The target is a RelE/ParE family toxin from a type II toxin-antitoxin system of Parabacteroides: MAYQVKWMPNAQSQRKEILYYGLQAFGLNAARKMRESIIHMADLLERNPYMGMQEPLLSHYTYTYRSFVFHANYKLVYRVDEATYTIIVVAIWDTRREPKSLANDIDL

The starting design is a minibinder of 65 residues: MSEEEKEAVKKFAKKAVKISKMFVKSIKENGPDNIDDEIELMGEIMEGNYSRLKRKIKRIREENQ

This is the structural model for those sequences.
């Protein structure tokens, strides 16, 4: 069965702000490479829905959230909806930020 | 509109112009074969610039209550 990635609104905003930051801080080629990396990771997730480890910072919620680091400063946070074959991306999180803030920035 | 809000809008507008110029240069150098990829990248970055403006305006208004 083929899974599909769906980006929740907060995750979409975080992605776009990360690309904006990359352009401002490191230039257009860096932003282009970051976008390519995000697309590549979404493709990997579609083939490997459980590749991320369970996210300890979100362990108290009804859904099982998973994450993996795909860049030195960023991790992708998601859950799998088996009923709809959907990978629901809830955040791209800057790993340098206060870990307890993660729950405040996701769409549940 | 407060002076803080005016300054935030001005910074947003200046950044939008700068971003547009960077993409015009890139499109000229890369040619038509990359145009769709550049359009998508430009769109996402412009939306990121706008998203940051919206959050800044909301914060200014909350702080001025």
């Amino acid at each position: 069965m083929a899974y599909q990635v769906k980006w929740m609104p907060n995750a979409q905003s975080q992605r776009k702000e990360i690309l904006y930051y990359g352009l401002q801080a490191f230039g257009l080629n860096a932003a282009r490479k970051m976008r390519e990396s995000i697309i590549h990771m979404a493709d990997l997730l579609e083939r490997n829905p459980y590749m991320g480890m369970q996210e300890p910072l979100l362990s108290h919620y009804t859904y099982t959230y998973r994450s993996f680091v795909f860049h030195a400063n960023y991790k992708l946070v998601y859950r799998v909806d088996e009923a709809t074959y959907t990978i629901i991306v809830v955040a791209i999180w800057d790993t340098r930020r206060e870990p307890k803030s993660l729950a405040n920035d996701i769409d549940l | 509109m407060s002076e803080e809000e005016k300054e935030a809008v001005k910074k947003f507008a200046k950044k939008a112009v700068k971003i547009s110029k960077m993409f015009v240069k890139s499109i000229k150098e890369n040619g038509p074969d990359n145009i769709d990829d550049e359009i998508e990248l430009m769109g996402e970055i412009m939306e990121g610039n706008y998203s940051r403006l919206k959050r800044k305006i909301k914060r200014i208004r909350e702080e001025n209550q």

The site is a helical surface of the target. Its L19, Y20, L23, L28 and A31 form a largely nonpolar patch, accompanied by the basic R15, K16, R32 and R35 and the acidic E17. The binder meets this surface with two helices. Every structure and every effect on binding described here is a computational prediction, not a measurement.

## Round 1: I19L

The binder's I19, in helix 1, rests against the target's Y20 and L23. When I19L is modeled, the complex is destabilized, and the starting design is retained.

The leucine touches the same residues, so the contacts do not explain the loss. The position of the side chain's branch may matter to the fit.

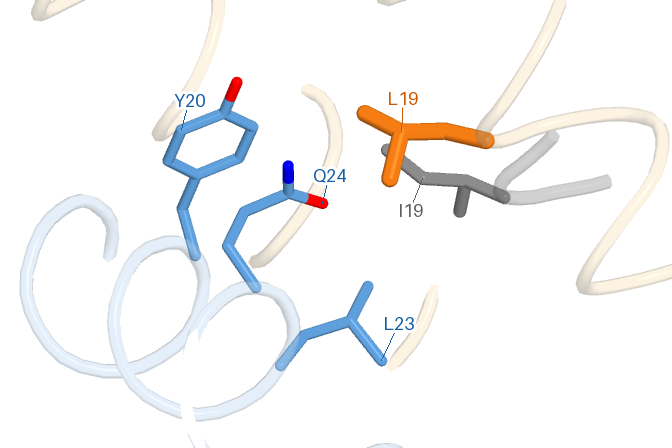
I19L beside the target's Y20, L23 and Q24, with the old side chain in gray, the new one in orange and target residues in blue. Here and below, any dashes link polar atoms that lie close in one sampled model; a bond that most other predictions lack is treated as absent in the text.

## Round 2: E44Y

In helix 2, the binder's E44 forms salt bridges with the target's R15 and R35 and lies against its K16 and L19. Owing to E44Y, the complex is predicted to weaken greatly, and the substitution is dropped.

The variant cannot be placed reliably on the target. A bulky, neutral ring is probably a poor replacement for a carboxylate that pairs with arginines.

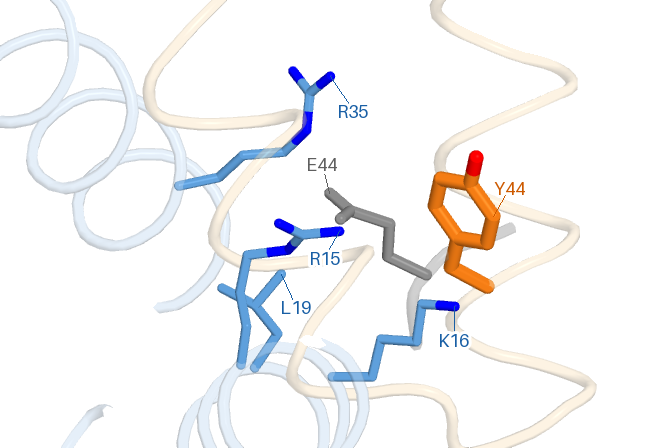
E44Y laid onto the earlier design's pose, with the target's R15, K16, L19 and R35.

## Round 3: E38K

The binder's E38, also in helix 2, makes a salt bridge with the target's R32. If we introduce E38K, what we see in the prediction is far looser binding, so glutamate stays.

No dependable bound arrangement emerges. Lysine puts a positive charge where a negative one faced the arginine, so the ion pair is presumably lost, perhaps with repulsion added.

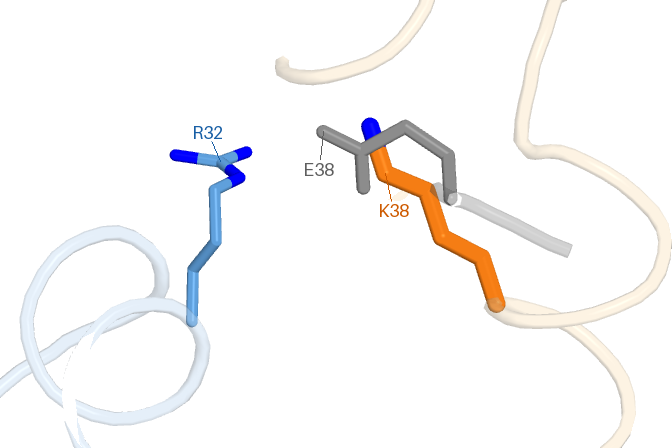
E38K superimposed on the earlier design's pose, with the target's R32.

## Round 4: E40D+I45L

On binder helix 2, E40 only grazes the target's R35, while I45 sits against the target's L19, Y20 and L23. What happens to predicted binding with E40D+I45L is that it goes down, and neither substitution is kept.

D40 gains a salt bridge to the target's R35, and the binder's R55 settles against the target's E17. L45 keeps the target's L19 and L23 but trades Y20 for A31. Losing the aromatic contact may outweigh the gains, though the paired substitutions cannot be judged separately.

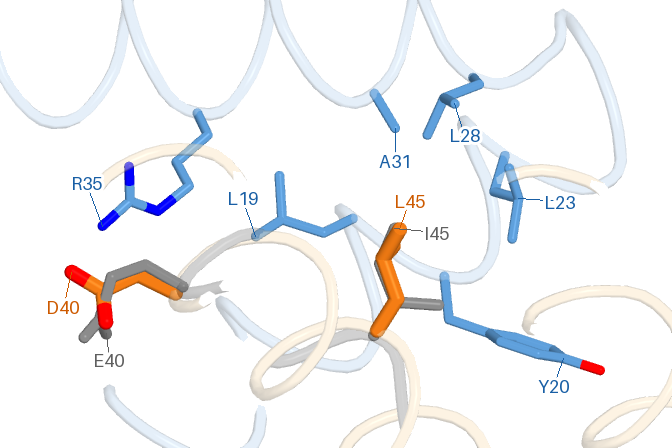
E40D+I45L with the target's L19, Y20, L23, L28, A31 and R35.

## Round 5: E44M

Methionine replaces the binder's E44, the partner of the target's R15 and R35. Introducing E44M sharply lowers the binder's predicted affinity, and the starting design stands.

The model leaves the binding geometry uncertain. Methionine is flexible and close to glutamate in size, which suggests that reach without charge is of little use beside these arginines.

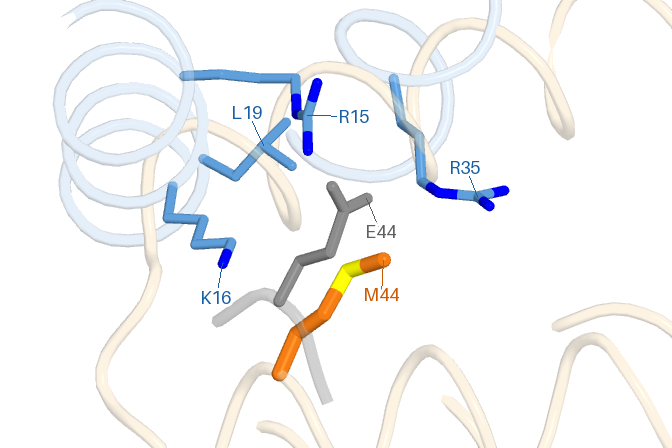
E44M laid onto the earlier design's pose, with the target's R15, K16, L19 and R35.

## Round 6: I45N

The binder's I45 nestles among the target's L19, Y20 and L23. When I45N is modeled, the complex is strongly destabilized, so isoleucine remains.

The new contacts cannot be assigned with confidence. An amide is costly to remove from water unless it finds hydrogen-bonding partners, and this mostly hydrocarbon patch probably offers it little in return.

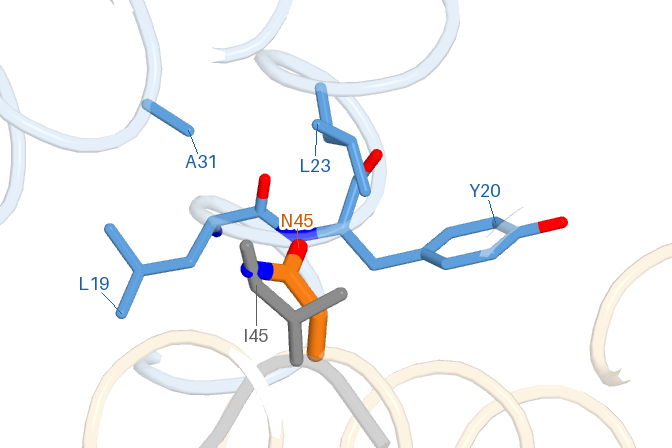
I45N with the target's L19, Y20, L23 and A31.

## Round 7: E38Y

Tyrosine takes the place of the binder's E38, which pairs with the target's R32. Owing to E38Y, the modeled complex weakens severely, and the substitution is set aside.

There is no trustworthy structure to inspect. An aromatic ring can stack on an arginine, but here that possibility apparently does not make up for the salt bridge.

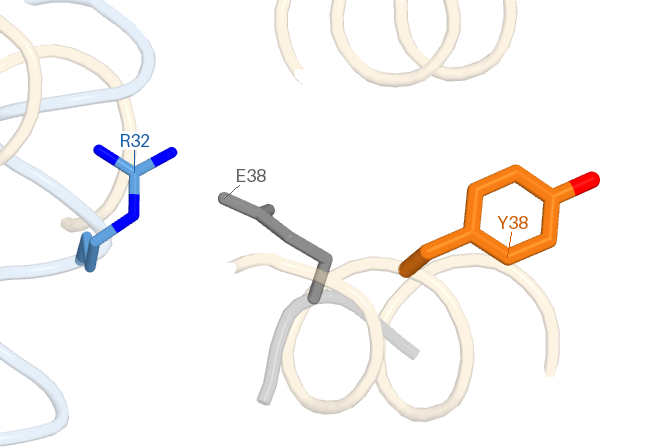
E38Y overlaid on the earlier design's pose, with the target's R32.

## Round 8: E38V

The binder's E38, with its salt bridge to the target's R32, now gives way to a small nonpolar residue. If we introduce E38V, we can expect much looser binding. Glutamate is again retained.

This variant also lacks a reliable placement. Valine is a modest helix former, but since basic, aromatic and aliphatic replacements all fare badly, the simplest explanation is the missing negative charge.

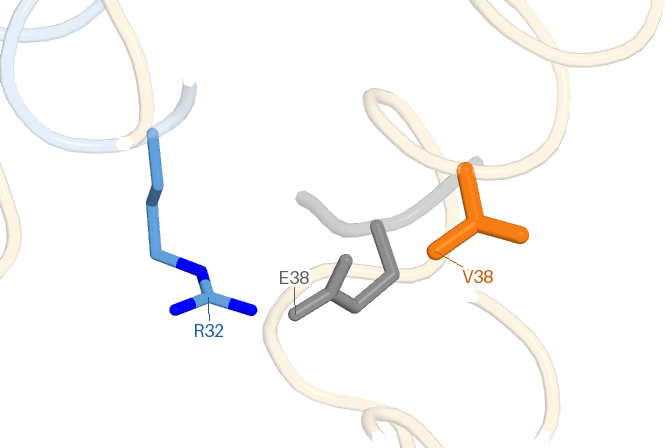
E38V laid onto the earlier design's pose, with the target's R32.

## Round 9: E44P

Proline replaces the binder's E44, which bridges the target's R15 and R35 and touches its K16 and L19. What happens to computed binding with E44P is that it goes down, and proline is not adopted.

P44 keeps only the contact with the target's L19, and the binder's S51 loses its hydrogen bond to the target's E17. Lost ion pairs and a disturbed helix are plausible causes. The contacts do not explain why proline costs less than methionine.

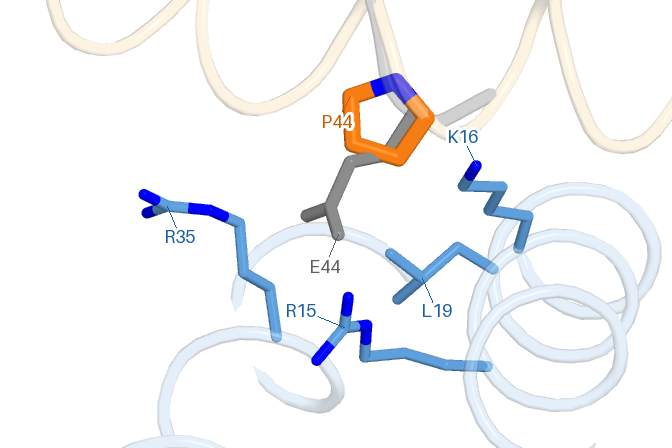
E44P with the target's R15, K16, L19 and R35.

## Round 10: S26L

The binder's S26, in helix 1, hydrogen-bonds to the target's R32. Introducing S26L lowers the predicted affinity, so serine stays.

The leucine leans on the target's L28, and the hydrogen bond disappears. The added nonpolar contact seems to be worth less than a small polar side chain next to the arginine.

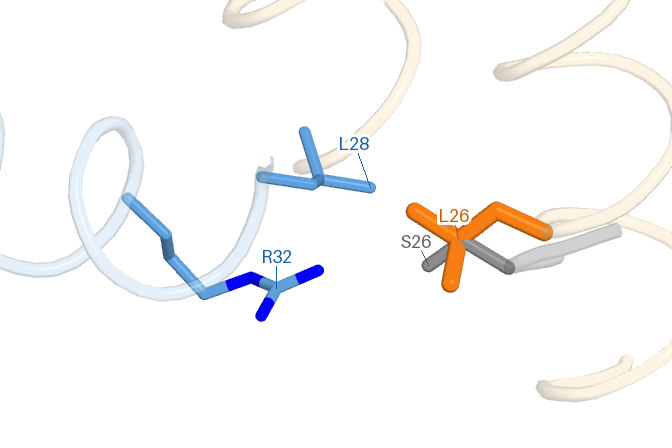
S26L with the target's L28 and R32.

## Round 11: E44T

Threonine, short and polar, stands in for the binder's E44 opposite the target's R15, K16, L19 and R35. When E44T is modeled, the complex is destabilized. The starting design is still the best design so far.

T44 stays in contact with the target's K16 and L19 but makes no salt bridges, while the binder's D37 picks up the target's R35. That new pairing may cushion the loss of the glutamate.

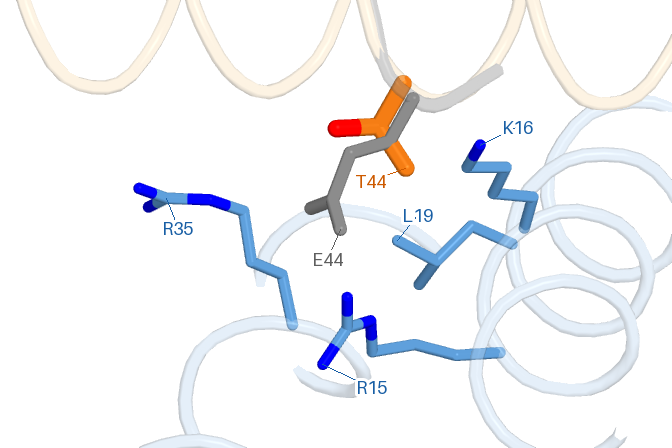
E44T with the target's R15, K16, L19 and R35.

## Round 12: K15E+L41Y

The binder's K15, in helix 1, hydrogen-bonds to the target's Y20, and its L41, in helix 2, lies against the target's A31, R32 and R35. Owing to K15E+L41Y, the complex is predicted to weaken greatly, and both substitutions are discarded.

The bound geometry is too uncertain to interpret. The charge reversal could be responsible, as could the burial of a tyrosine hydroxyl without a partner, and the round does not distinguish them.

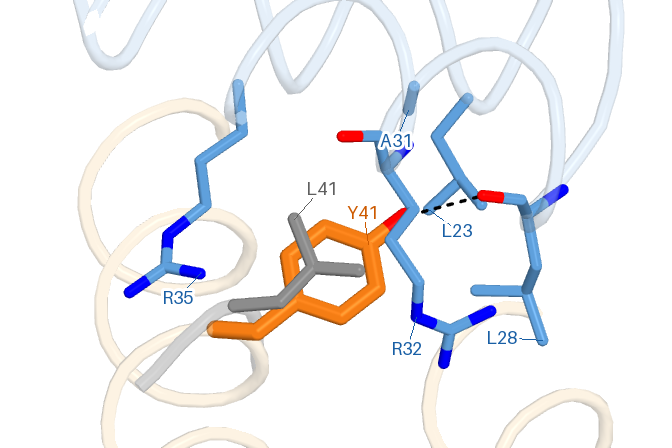
L41Y with the target's L23, L28, A31, R32 and R35.

## Round 13: E44D+E47D

The binder's E44 pairs with the target's R15 and R35, and its E47, a helical turn away, lies along the target's K16 and forms a salt bridge with it. If we introduce E44D+E47D, the model shows far looser binding, so both glutamates stay.

No well-defined complex results. Aspartate keeps the charge but is a methylene shorter and less favorable in a helix. Reach or helix stability therefore seems to matter at one or both positions.

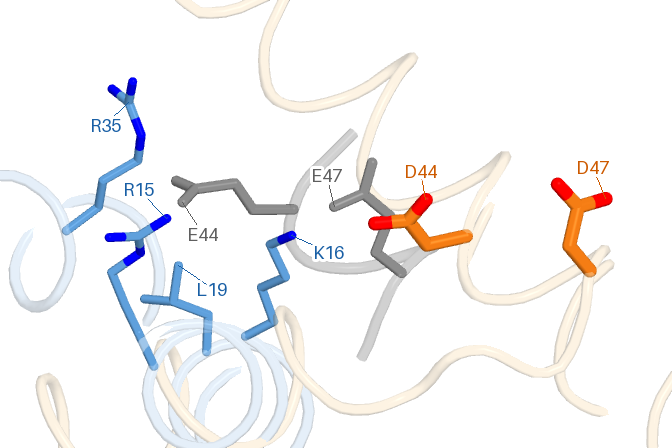
E44D+E47D superimposed on the earlier design's pose, with the target's R15, K16, L19 and R35.

## Round 14: L41F+N49L

The binder's L41 touches the target's A31, R32 and R35. Farther along helix 2, N49 rests on the target's Y20 and hydrogen-bonds to it. What happens to predicted binding with L41F+N49L is that it goes up, and this variant becomes the best design so far.

F41 keeps the old contacts and also reaches the target's L28, while L49 lies on the target's Y20 without the hydrogen bond. The target's R35 gains a salt bridge from the binder's D37 and closer contact with its E44. In exchange, the binder's K15 loses its hydrogen bond to the target's Y20, and E44 its salt bridge to the target's R15. Fuller coverage of the nonpolar patch is a likely reason for the gain, but neither substitution can be credited alone.

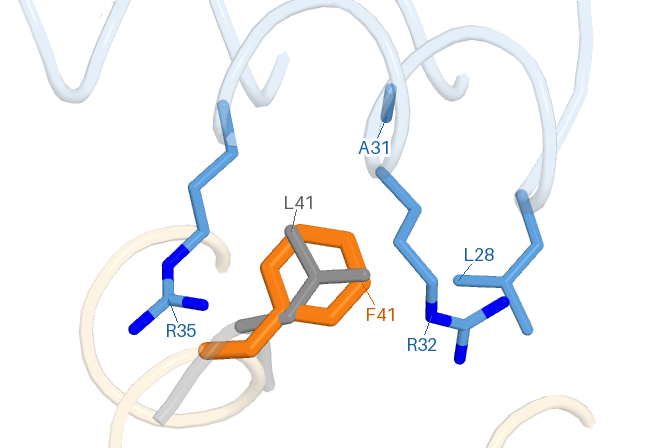
L41F with the target's L28, A31, R32 and R35.

## Round 15: D37S+E44S

In the design carrying F41 and L49, the helix 2 residues D37 and E44 both pair with the target's R35, and E44 also contacts the target's K16 and L19. Introducing D37S+E44S greatly lowers the computed affinity, and the acids are retained.

S37 merely brushes the target's R35, and S44 scarcely reaches its K16 and L19. One reading is that, unlike in round 11, no acid remains at position 37 to compensate for the change at 44.

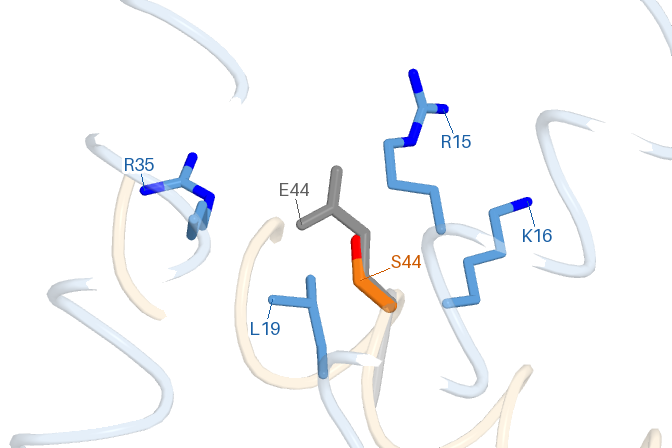
E44S with the target's R15, K16, L19 and R35.

## Round 16: F41A+E44A

The binder's F41 covers the target's L28, A31, R32 and R35, and its E44 engages the target's K16, L19 and R35. When F41A+E44A is modeled, the complex is severely destabilized, leaving the round 14 design in place.

The variant has no convincing position on the target. Alanine suits a helix, so the likelier cause is the removal of nonpolar contact and charge, in shares that remain unknown.

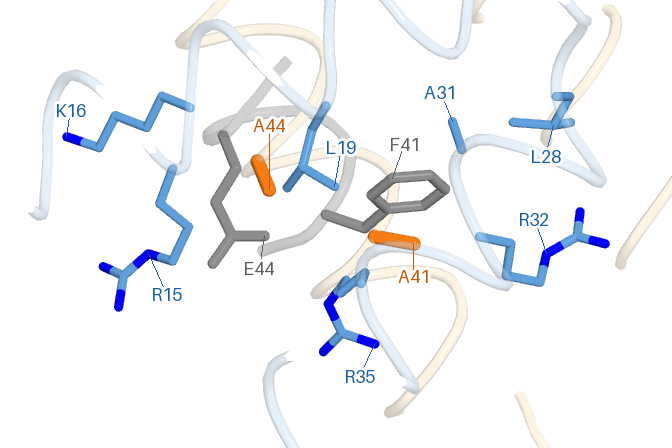
F41A+E44A with the target's R15, K16, L19, L28, A31, R32 and R35.

## Round 17: R52L

The binder's R52, in helix 2, lies against the target's E17 and Y20 without forming a salt bridge. Owing to R52L, the complex is predicted to strengthen, and the substitution joins L41F+N49L in the best design so far.

L52 keeps those contacts and adds the target's Y21. Elsewhere, the binder's E44 regains its salt bridge to the target's R15 and loses contact with the target's L19. The arginine seems to have served mainly as a packing surface, a role that leucine can fill beside the tyrosines without the cost of desolvating a charge.

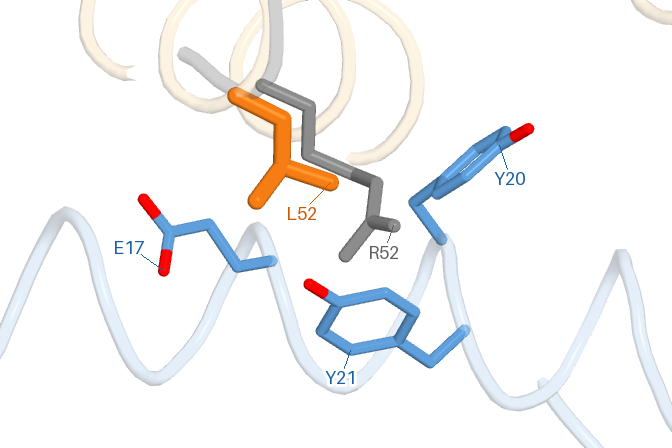
R52L with the target's E17, Y20 and Y21.

## Round 18: K15M+E44Y

The binder's K15 now only skims the target's Y20, while its E44 pairs with the target's R15 and R35 and lies along K16 and R35. If we introduce K15M+E44Y, what we see is far looser predicted binding, and neither substitution is carried forward.

M15 contacts the target's Y20 and Q24. Y44 hydrogen-bonds to the target's R15 and rests against its R15, K16 and L19, and the binder's S26 recovers a hydrogen bond to the target's R32. These contacts apparently cannot replace the glutamate's salt bridges. Round 2 points to E44Y as the main cause, while the effect of K15M alone is unknown.

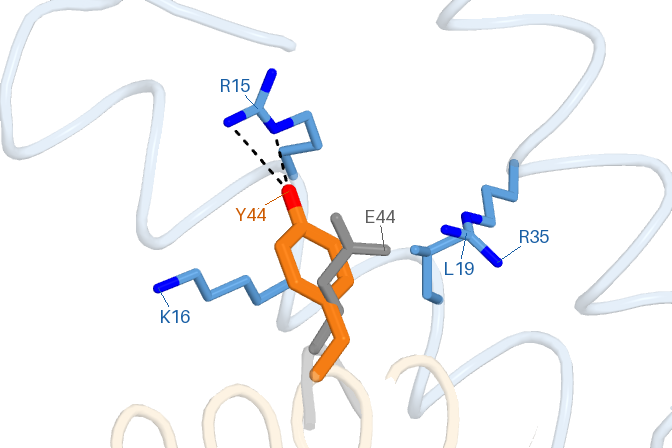
E44Y with the target's R15, K16, L19 and R35.

## The final design

The best design overall comes from round 17. It carries L41F+N49L+R52L, has a confidently modeled interface, and is predicted to bind far better than the starting design.

Its sequence is: MSEEEKEAVKKFAKKAVKISKMFVKSIKENGPDNIDDEIEFMGEIMEGLYSLLKRKIKRIREENQ

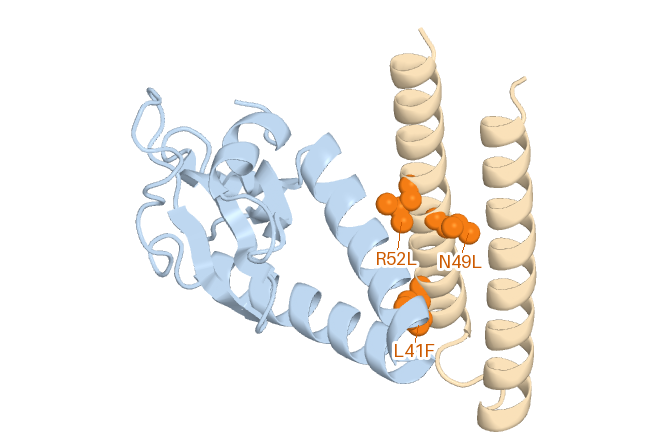
The whole final complex, with the target in pale blue, the binder in pale orange and the side chains that differ from the start as orange spheres.

## What this target wants from a binder

The predictions favor a binder that covers the nonpolar patch and pairs acids with the neighboring basic residues, mostly from helix 2. Glutamate is preferred at binder position 38, facing the target's R32, and at 44, facing its R15 and R35. Every variant that replaces either is predicted to bind less well. In the final model, the binder's D37 and E47 also pair with the target's R35 and K16, respectively, and its S51 and R55 engage the target's E17, though none of these is tested alone.

For the patch, the predictions favor isoleucine at binder positions 19 and 45, phenylalanine at 41 together with leucine at 49, and leucine at 52 beside the target's Y20 and Y21. The binder's M22 and F23, never varied, cover the target's L23 and L28.

The models disfavor removing the acids at binder positions 38 and 44, shortening the glutamates at 44 and 47 together, placing a polar amide at 45, and exchanging serine for leucine at 26. Added hydrophobic surface is expected to help where it extends existing packing and leaves those acids in place.